# Side-chain replacements in a minibinder against the Mhun_2739 MPN domain

The target is the MPN domain of the UPF0758 protein Mhun_2739 from Methanospirillum hungatei.

Target sequence: RITEPDHILKISEVTDLSGKSQEHFLVTTLNGASEVICTRTITMGLLNHSLVHPREVFADAITDRAAAIICIHNHPSGNPEPSSEDITVTRQLSEAGKILGISLLDHLIYTKGKVTSLRSLGYL

Starting binder, the first reference: SPLPEPGSPEEVLEFIIEVLSRLARAMAEGGEEAVRREAEEFARQYPKYAPFIRALARIILQQ

Modelled complex:
């Protein structure tokens, strides 16, 4: 059961991205029974530019016919606090999810040794 | 101790947070090899979540 184009390209090729500050944004899709369907990386670029559009986040969720999503990204700066852009994006994704019937359950931020939940902070 | 198998959206969130937190600590304490080892241990404990656990490890290994 191979879901990737080439089994060799999945894990080892990603490790070479560590040489620069880099944000990665993951979207995990869930079905109506709260089971994970798939987890995918949306590339956000190598700059401190966090353009995450609802069209990019929900494209695969719609394909999966997901009931919900969870978003996860890292801050290369090490700052565990959500930026104003993170908060704005989270609101946009939450509103788009309401329209699409695909709930955003949480948005998690990873920094060195710490995970921050925007839901726990009250932004969802 | 092992995490309970999630059965609700809240339990999936808790599972994700815990796995991500443990992998992040492994990186801080033992580097890339520790992350890979911990991720594979989690994947063996929770085979239904193995592709997801490996995706989380990839985020951390890209640091």
């Amino acid at each position: 059961r191979i879901t990737e184009p080439d089994h060799i390209l999945k894990i080892s090729e990603v490790t070479d991205l560590s040489g620069k500050s880099q944000e990665h944004f993951l979207v995990t899709t869930l079905n109506g029974a709260s089971e994970v369907i798939c987890t995918r990386t949306i590339t956000m670029g190598l700059l401190n530019h966090s353009l995450v559009h609802p069209r990019e986040v929900f494209a695969d969720a719609i394909t999966d016919r997901a009931a919900a999503i969870i978003c996860i990204h890292n801050h290369p700066s090490g700052n565990p606090e959500p930026s104003s852009e993170d908060i704005t994006v989270t609101r946009q994704l939450s509103e788009a999810g309401k329209i699409l019937g695909i709930s955003l359950l949480d948005h998690l931020i990873y920094t060195k040794g710490k995970v921050t939940s925007l839901r726990s902070l009250g932004y969802l | 101790s092992p995490l309970p198998e999630p059965g609700s959206p809240e339990e999936v969130l808790e599972f994700i947070i815990e796995v991500l937190s443990r992998l992040a600590r492994a990186m801080a304490e033992g580097g890339e090899e520790a992350v890979r080892r911990e991720a594979e241990e989690f994947a063996r404990q929770y085979p239904k979540y193995a592709p997801f656990i490996r995706a989380l490890a990839r985020i951390i290994l890209q640091q």

Every structure and every change in binding described here is computed, not measured.

## Contacts along helices 1 and 3

A change is made to the binder: Ser21Tyr/Ala55Gln. The predicted outcome for binding is a decline. In the reference, Ser21 only grazes the target's Val115, and Ala55 its Leu26 and Thr39. Larger side chains may not fit there, but the variant has no reliable pose in which to check.

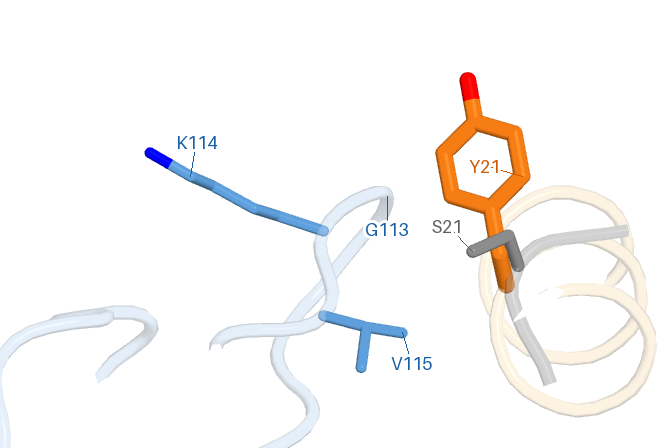
Ser21Tyr beside target Gly113, Lys114 and Val115, with the old side chain gray, the new one orange and target residues blue. Dashes in these pictures mark polar contacts in a single prediction; the discussion ignores those that don't recur across predictions.

Here is the call for Pro9Gln/Leu20Ile: predicted binding is down. Pro9 rests against target Ser34 and Leu105, and Leu20 against target Val115. The new contacts are uncertain, and this trial alone cannot say which replacement does the harm.

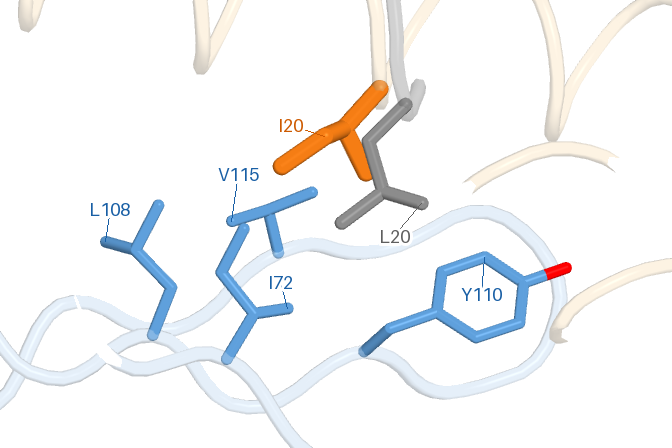
Leu20Ile with target Ile72, Leu108, Tyr110 and Val115.

Ala24Trp/Gln63His is assessed, and the computed verdict is a loss. Both original residues touch target Tyr110, and the binder's Ala24 also meets target Gly113. Tryptophan may be too bulky for a space that held a methyl group, though the pose is unresolved and histidine could share the blame.

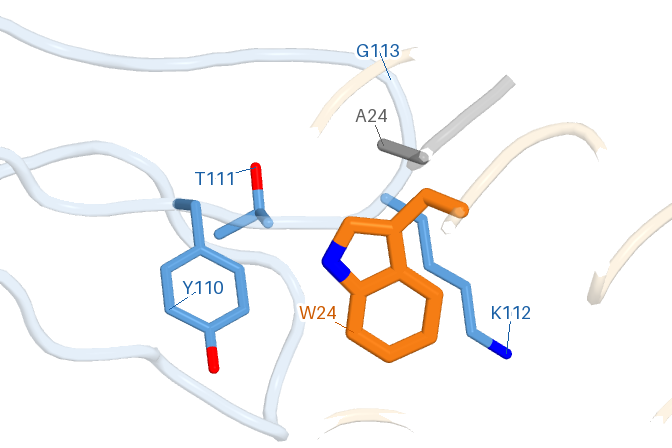
Ala24Trp with target Tyr110, Thr111, Lys112 and Gly113.

If Ala24Thr is introduced, binding is expected to stay about the same. Threonine keeps the packing on target Tyr110 and Gly113, and its backbone forms a hydrogen bond with that of Gly113. Losses elsewhere may offset this: binder Leu13 leaves target Arg119, and binder Gln62 gives up its hydrogen bond to target His24. The reference is unchanged.

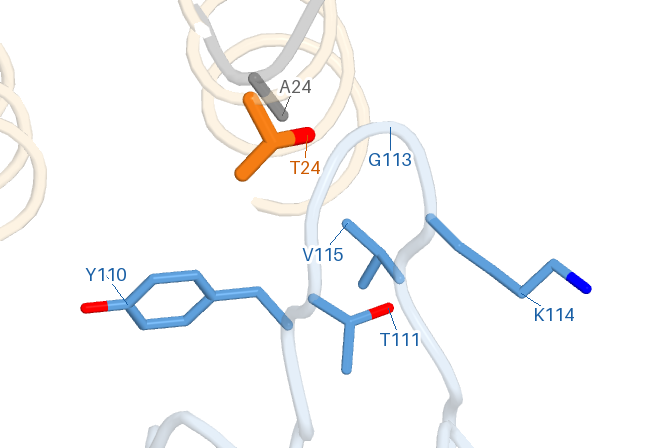
Ala24Thr with target Tyr110, Gly113 and Lys114.

## The first turns of helix 1

The binder receives Leu13Glu, and the predicted result is a decline. Leu13 lies against target Ile70, Asp106 and Arg119. Glutamate would bring a negative charge next to a hydrophobic isoleucine and an acidic aspartate, a plausible reason why no dependable pose emerges.

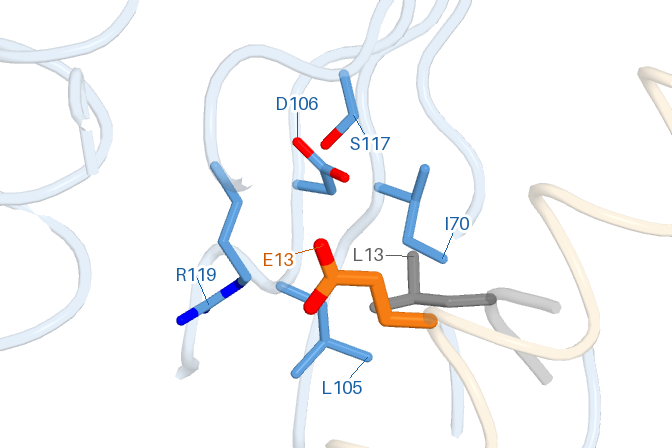
Leu13Glu with target Ile70, Asp106 and Arg119.

For Pro9Gln alone, the call is that modelled binding is flat. Glutamine stays against target Leu105 and makes a backbone hydrogen bond to target Ser34, while the binder's Leu13, Phe52 and Gln62 lose their respective contacts with target Arg119, Thr28 and His24. The replacement is not kept, but its neutrality points to Leu20Ile as the likely liability in the earlier pair, perhaps because isoleucine branches closer to the backbone than leucine does.

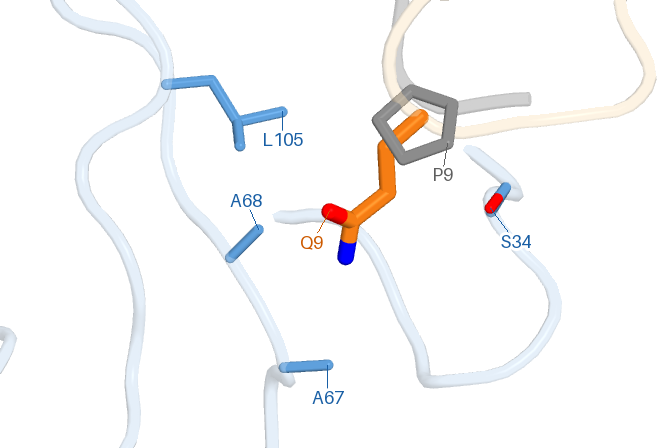
Pro9Gln with target Ser34, Ala67, Ala68 and Leu105.

Leu13Phe/Gln63Val is evaluated, and the predicted verdict is a loss. A rigid aromatic ring may crowd the site that leucine fills beside target Ile70, and valine may miss glutamine's contact with target Tyr110. The variant cannot be placed reliably, so neither explanation is confirmed.

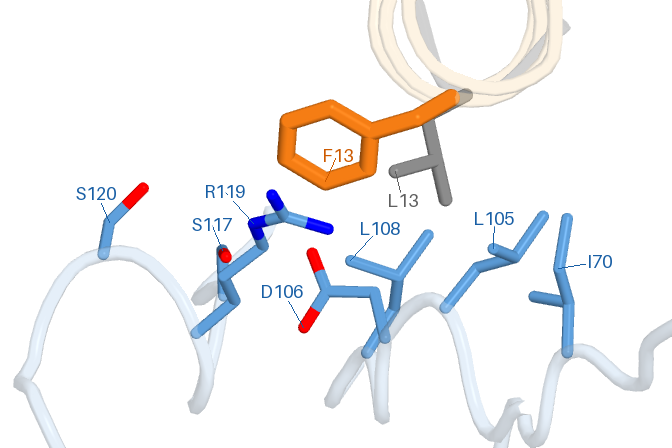
Leu13Phe with target Ile70, Asp106, Leu108 and Arg119.

If Leu13Lys/Ile60Lys is introduced, binding is predicted to weaken. Two hydrophobic side chains, facing target Ile70 and Tyr110 respectively, become charged, and the binding geometry turns uncertain. Lysine could in principle pair with target Asp106, but the cost of burying charge may outweigh that benefit.

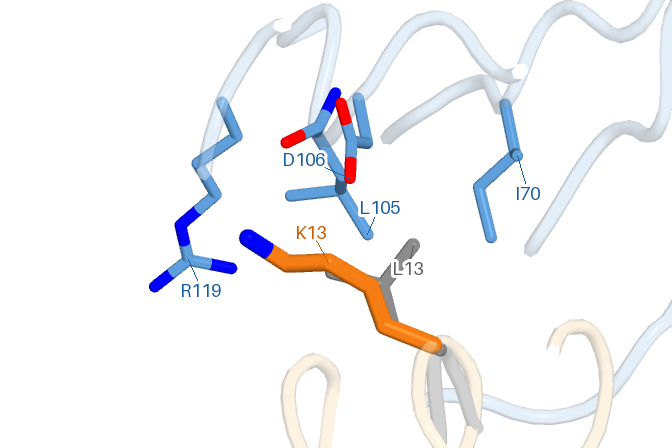
Leu13Lys, laid onto the reference pose, with target Ile70, Asp106 and Arg119.

The next change is Leu13Met, and the computed outcome is a decline. Even this mild, hydrophobic replacement yields no trustworthy pose. Taken with the other variants at this position, it suggests that the surface around target Ile70 prefers leucine's branched shape as well as its lack of charge.

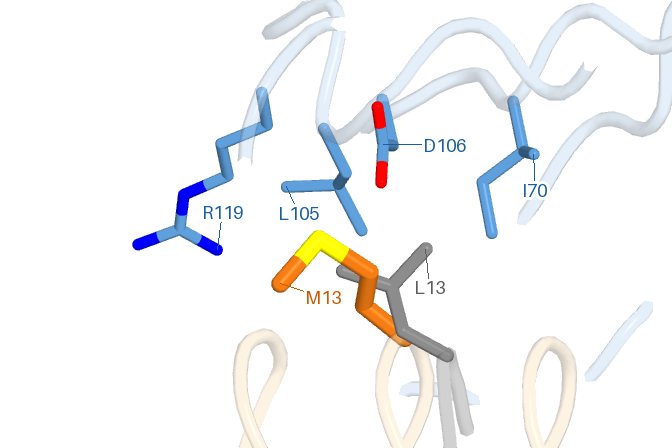
Leu13Met with target Ile70, Leu105, Asp106 and Arg119.

Here is the call for Pro9Ser: predicted binding is flat. Like glutamine, serine touches target Leu105 and makes a backbone hydrogen bond to target Ser34, while binder Leu13 again parts from target Arg119. That bond seems insufficient by itself, and the starting binder remains the reference.

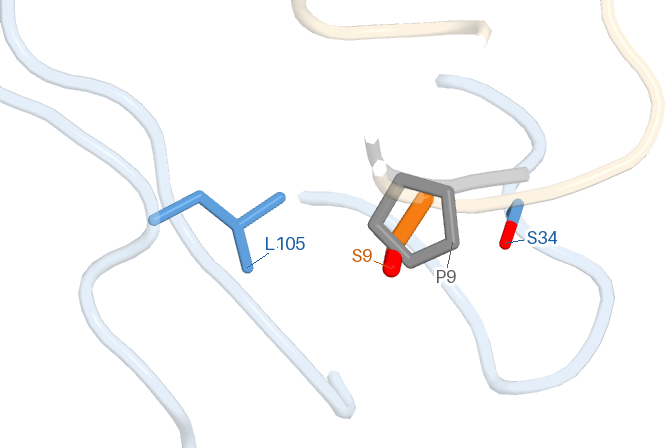
Pro9Ser with target Ser34 and Leu105.

## Helix 1 and the target's Leu108 to Val115 segment

Glu10Lys/Ile17Gln is assessed, and the modelled verdict is a loss. Glu10 has no steady partner in the reference, whereas Ile17 presses on target Leu108. Polar glutamine may spoil that hydrophobic contact, but the charge reversal could also matter, and the pose is too uncertain to tell.

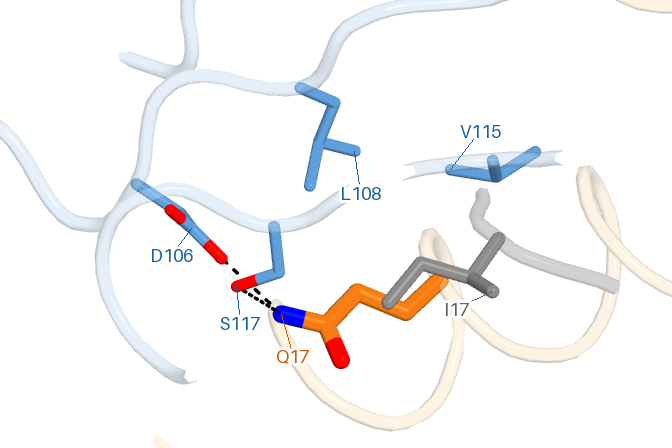
Ile17Gln with target Asp106, Leu108, Val115 and Ser117.

If Pro9Gln/Ala24Val is introduced, binding is predicted to improve greatly. Gln9 makes the same contacts as before. Val24 keeps alanine's packing on target Tyr110 and Gly113, reaches Lys114 as well, and forms a backbone-to-backbone hydrogen bond with Gly113. Elsewhere, binder Phe52 gains target Val36, and binder Gln62 loses its bond to target His24.

Since Pro9Gln alone is neutral, valine appears to make the difference, possibly with glutamine's help. Threonine has a similar shape and makes the same backbone bond, so valine's advantage may lie in its wholly nonpolar side chain. This variant becomes the reference.

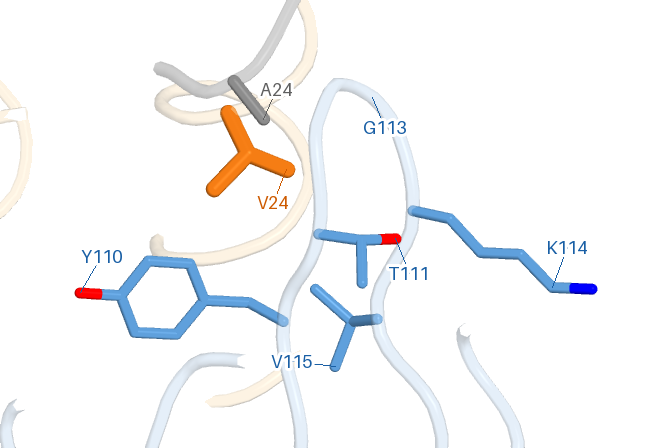
Ala24Val with target Tyr110, Gly113 and Lys114.

A change is made to this reference: Ile16Asn/Leu20Phe. The predicted outcome is a steep decline. Ile16 lightly brushes a mostly hydrophobic target patch that includes Ile70 and Ile72, while Leu20 nestles among target Leu108, Tyr110 and Val115. No credible pose is found for the variant. Burying a polar amide, forcing in a large ring, or both could be responsible.

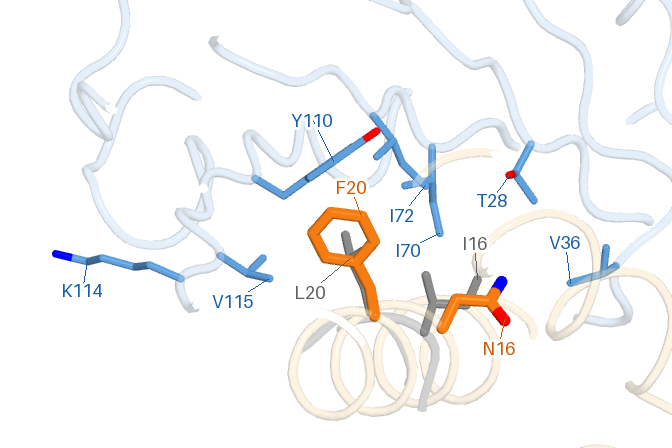
Ile16Asn/Leu20Phe, laid onto the reference pose, with target Ile70, Ile72, Tyr110 and Val115.

## The end of helix 3

The call for Arg58Met/Ile59Met is that computed binding is down. Binder position 58 has no lasting target contact before or after. Met59 retains isoleucine's packing on target His24 and Leu26, and adds both packing and a backbone hydrogen bond with target Tyr110. These contacts do not explain the decline.

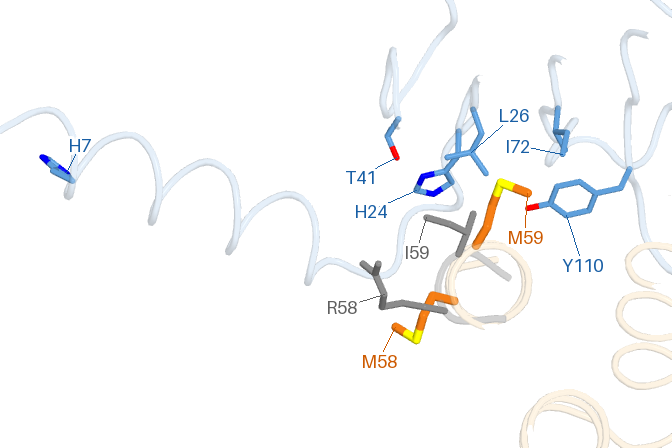
Arg58Met/Ile59Met with target His24, Leu26 and Tyr110.

Ile59Ala is evaluated, and the predicted verdict is a gain. Alanine lets go of target His24 but still touches Leu26. The binder's Phe52 and Ala55 now rest on target Thr39, with Phe52 leaving target Val36. A smaller side chain may let helix 3 settle more comfortably, which would also fit the result with methionine. Ala59 joins the reference.

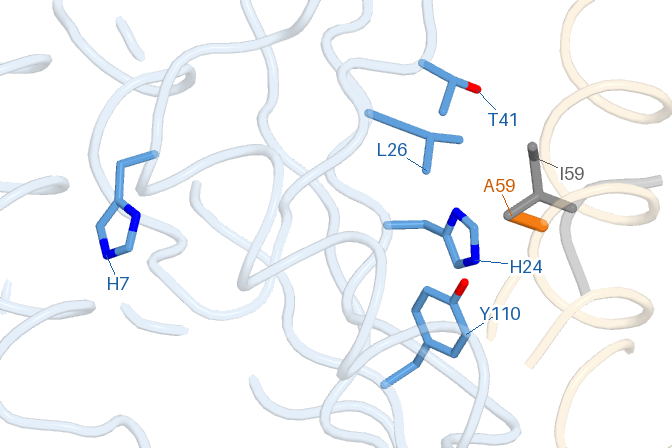
Ile59Ala with target His24, Leu26 and Tyr110.

If Ser8Thr/Ile60Val is introduced, binding is expected to stay about the same. Threonine, like serine, only skims target Ser34, and valine preserves isoleucine's contact with target Tyr110. New contacts appear elsewhere, including binder Lys48 against target Glu35, but bring no clear benefit. Neither replacement is kept.

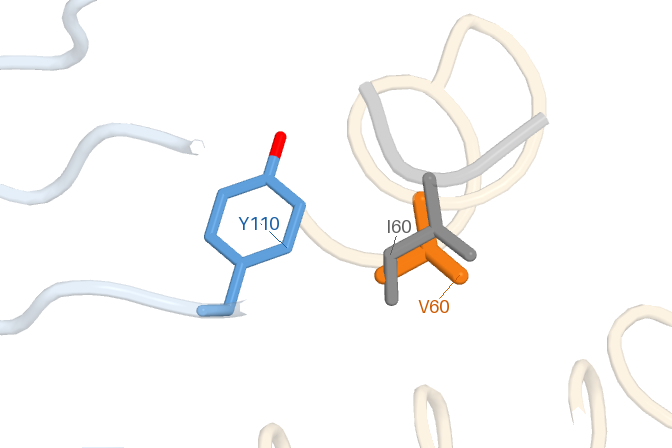
Ile60Val with target Tyr110.

## The ends of helix 1 and the start of helix 3

The binder receives Gln9Met/Phe52Leu, and the predicted outcome is an improvement. Met9 keeps the backbone hydrogen bond to target Ser34 and the contact with Leu105, and now also packs against target Leu30, Ser34 and Ala68. Its flexible, nonpolar chain seems suited to this largely hydrophobic patch. Leu52 holds on to target Thr39 but not Thr28, and a salt bridge between binder Lys48 and target Glu35 disappears. The credit cannot be divided between the replacements, and both enter the reference.

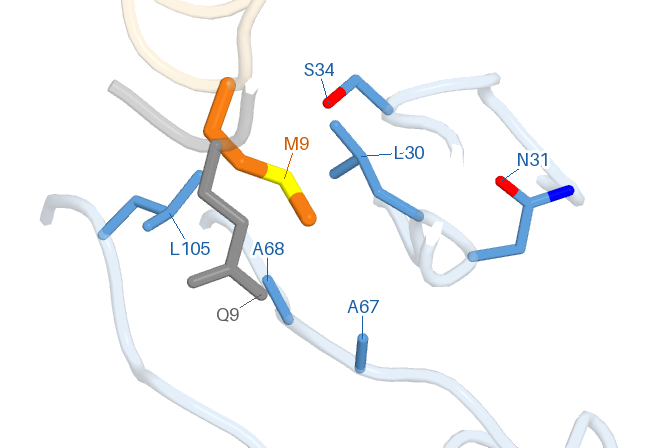
Gln9Met with target Leu30, Ser34, Ala68 and Leu105.

Here is the call for Glu10Gln/Val24Ser: predicted binding is down. In this reference Glu10 forms a salt bridge with target Arg119, which neutral glutamine cannot make. Ser24 retains the backbone bond to target Gly113 but loses valine's packing on Tyr110, Gly113 and Lys114. Either loss could account for the result.

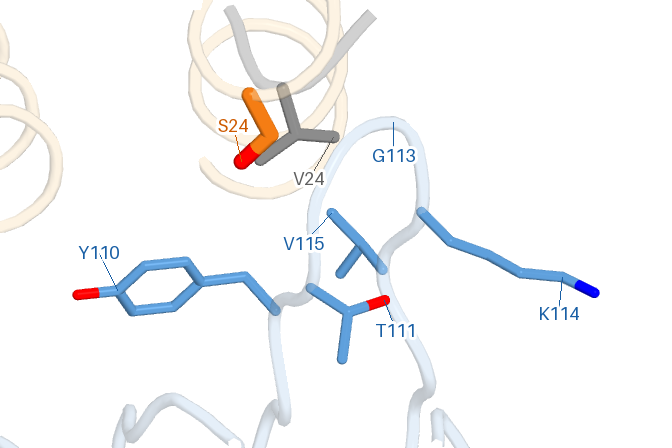
Val24Ser with target Tyr110, Gly113 and Lys114.

## The interface as a whole

The best design carries Pro9Met/Ala24Val/Phe52Leu/Ile59Ala. It is predicted to bind far better than the starting binder, and its interface is modelled with confidence.

Final sequence: SPLPEPGSMEEVLEFIIEVLSRLVRAMAEGGEEAVRREAEEFARQYPKYAPLIRALARAILQQ

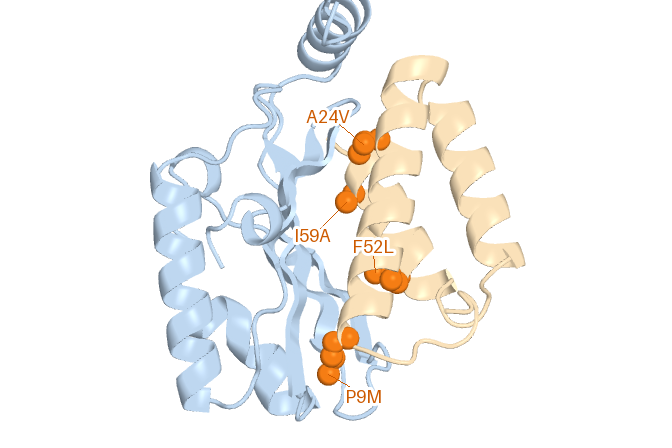
The final complex, with the target pale blue, the binder pale orange and side chains that differ from the start as orange spheres.

The predictions favor a binder whose first helix presents a hydrophobic face. At its centre, Leu13 meets target Ile70 and Asp106, Ile17 meets target Leu108, and Leu20 meets target Leu108, Tyr110 and Val115. Toward one end, a compact nonpolar valine at binder position 24 combines packing with a backbone bond to target Gly113. At the other, binder position 9 tolerates several side chains, with methionine covering the most ground, while Val12 touches target Leu30 and an acidic Glu10 pairs with target Arg119.

On helix 3, the models favor a small alanine at position 59 over target Leu26. They accept leucine at 52 against target Thr39, and either isoleucine or valine at 60 against target Tyr110.

The predictions argue most directly against replacing the binder's Leu13, even with methionine. With less certainty, because these replacements come in pairs, they also disfavor altering Leu20, polar or charged side chains at binder positions 16, 17 and 60, bulk at 21, 55 and 59, and either tryptophan or serine at 24.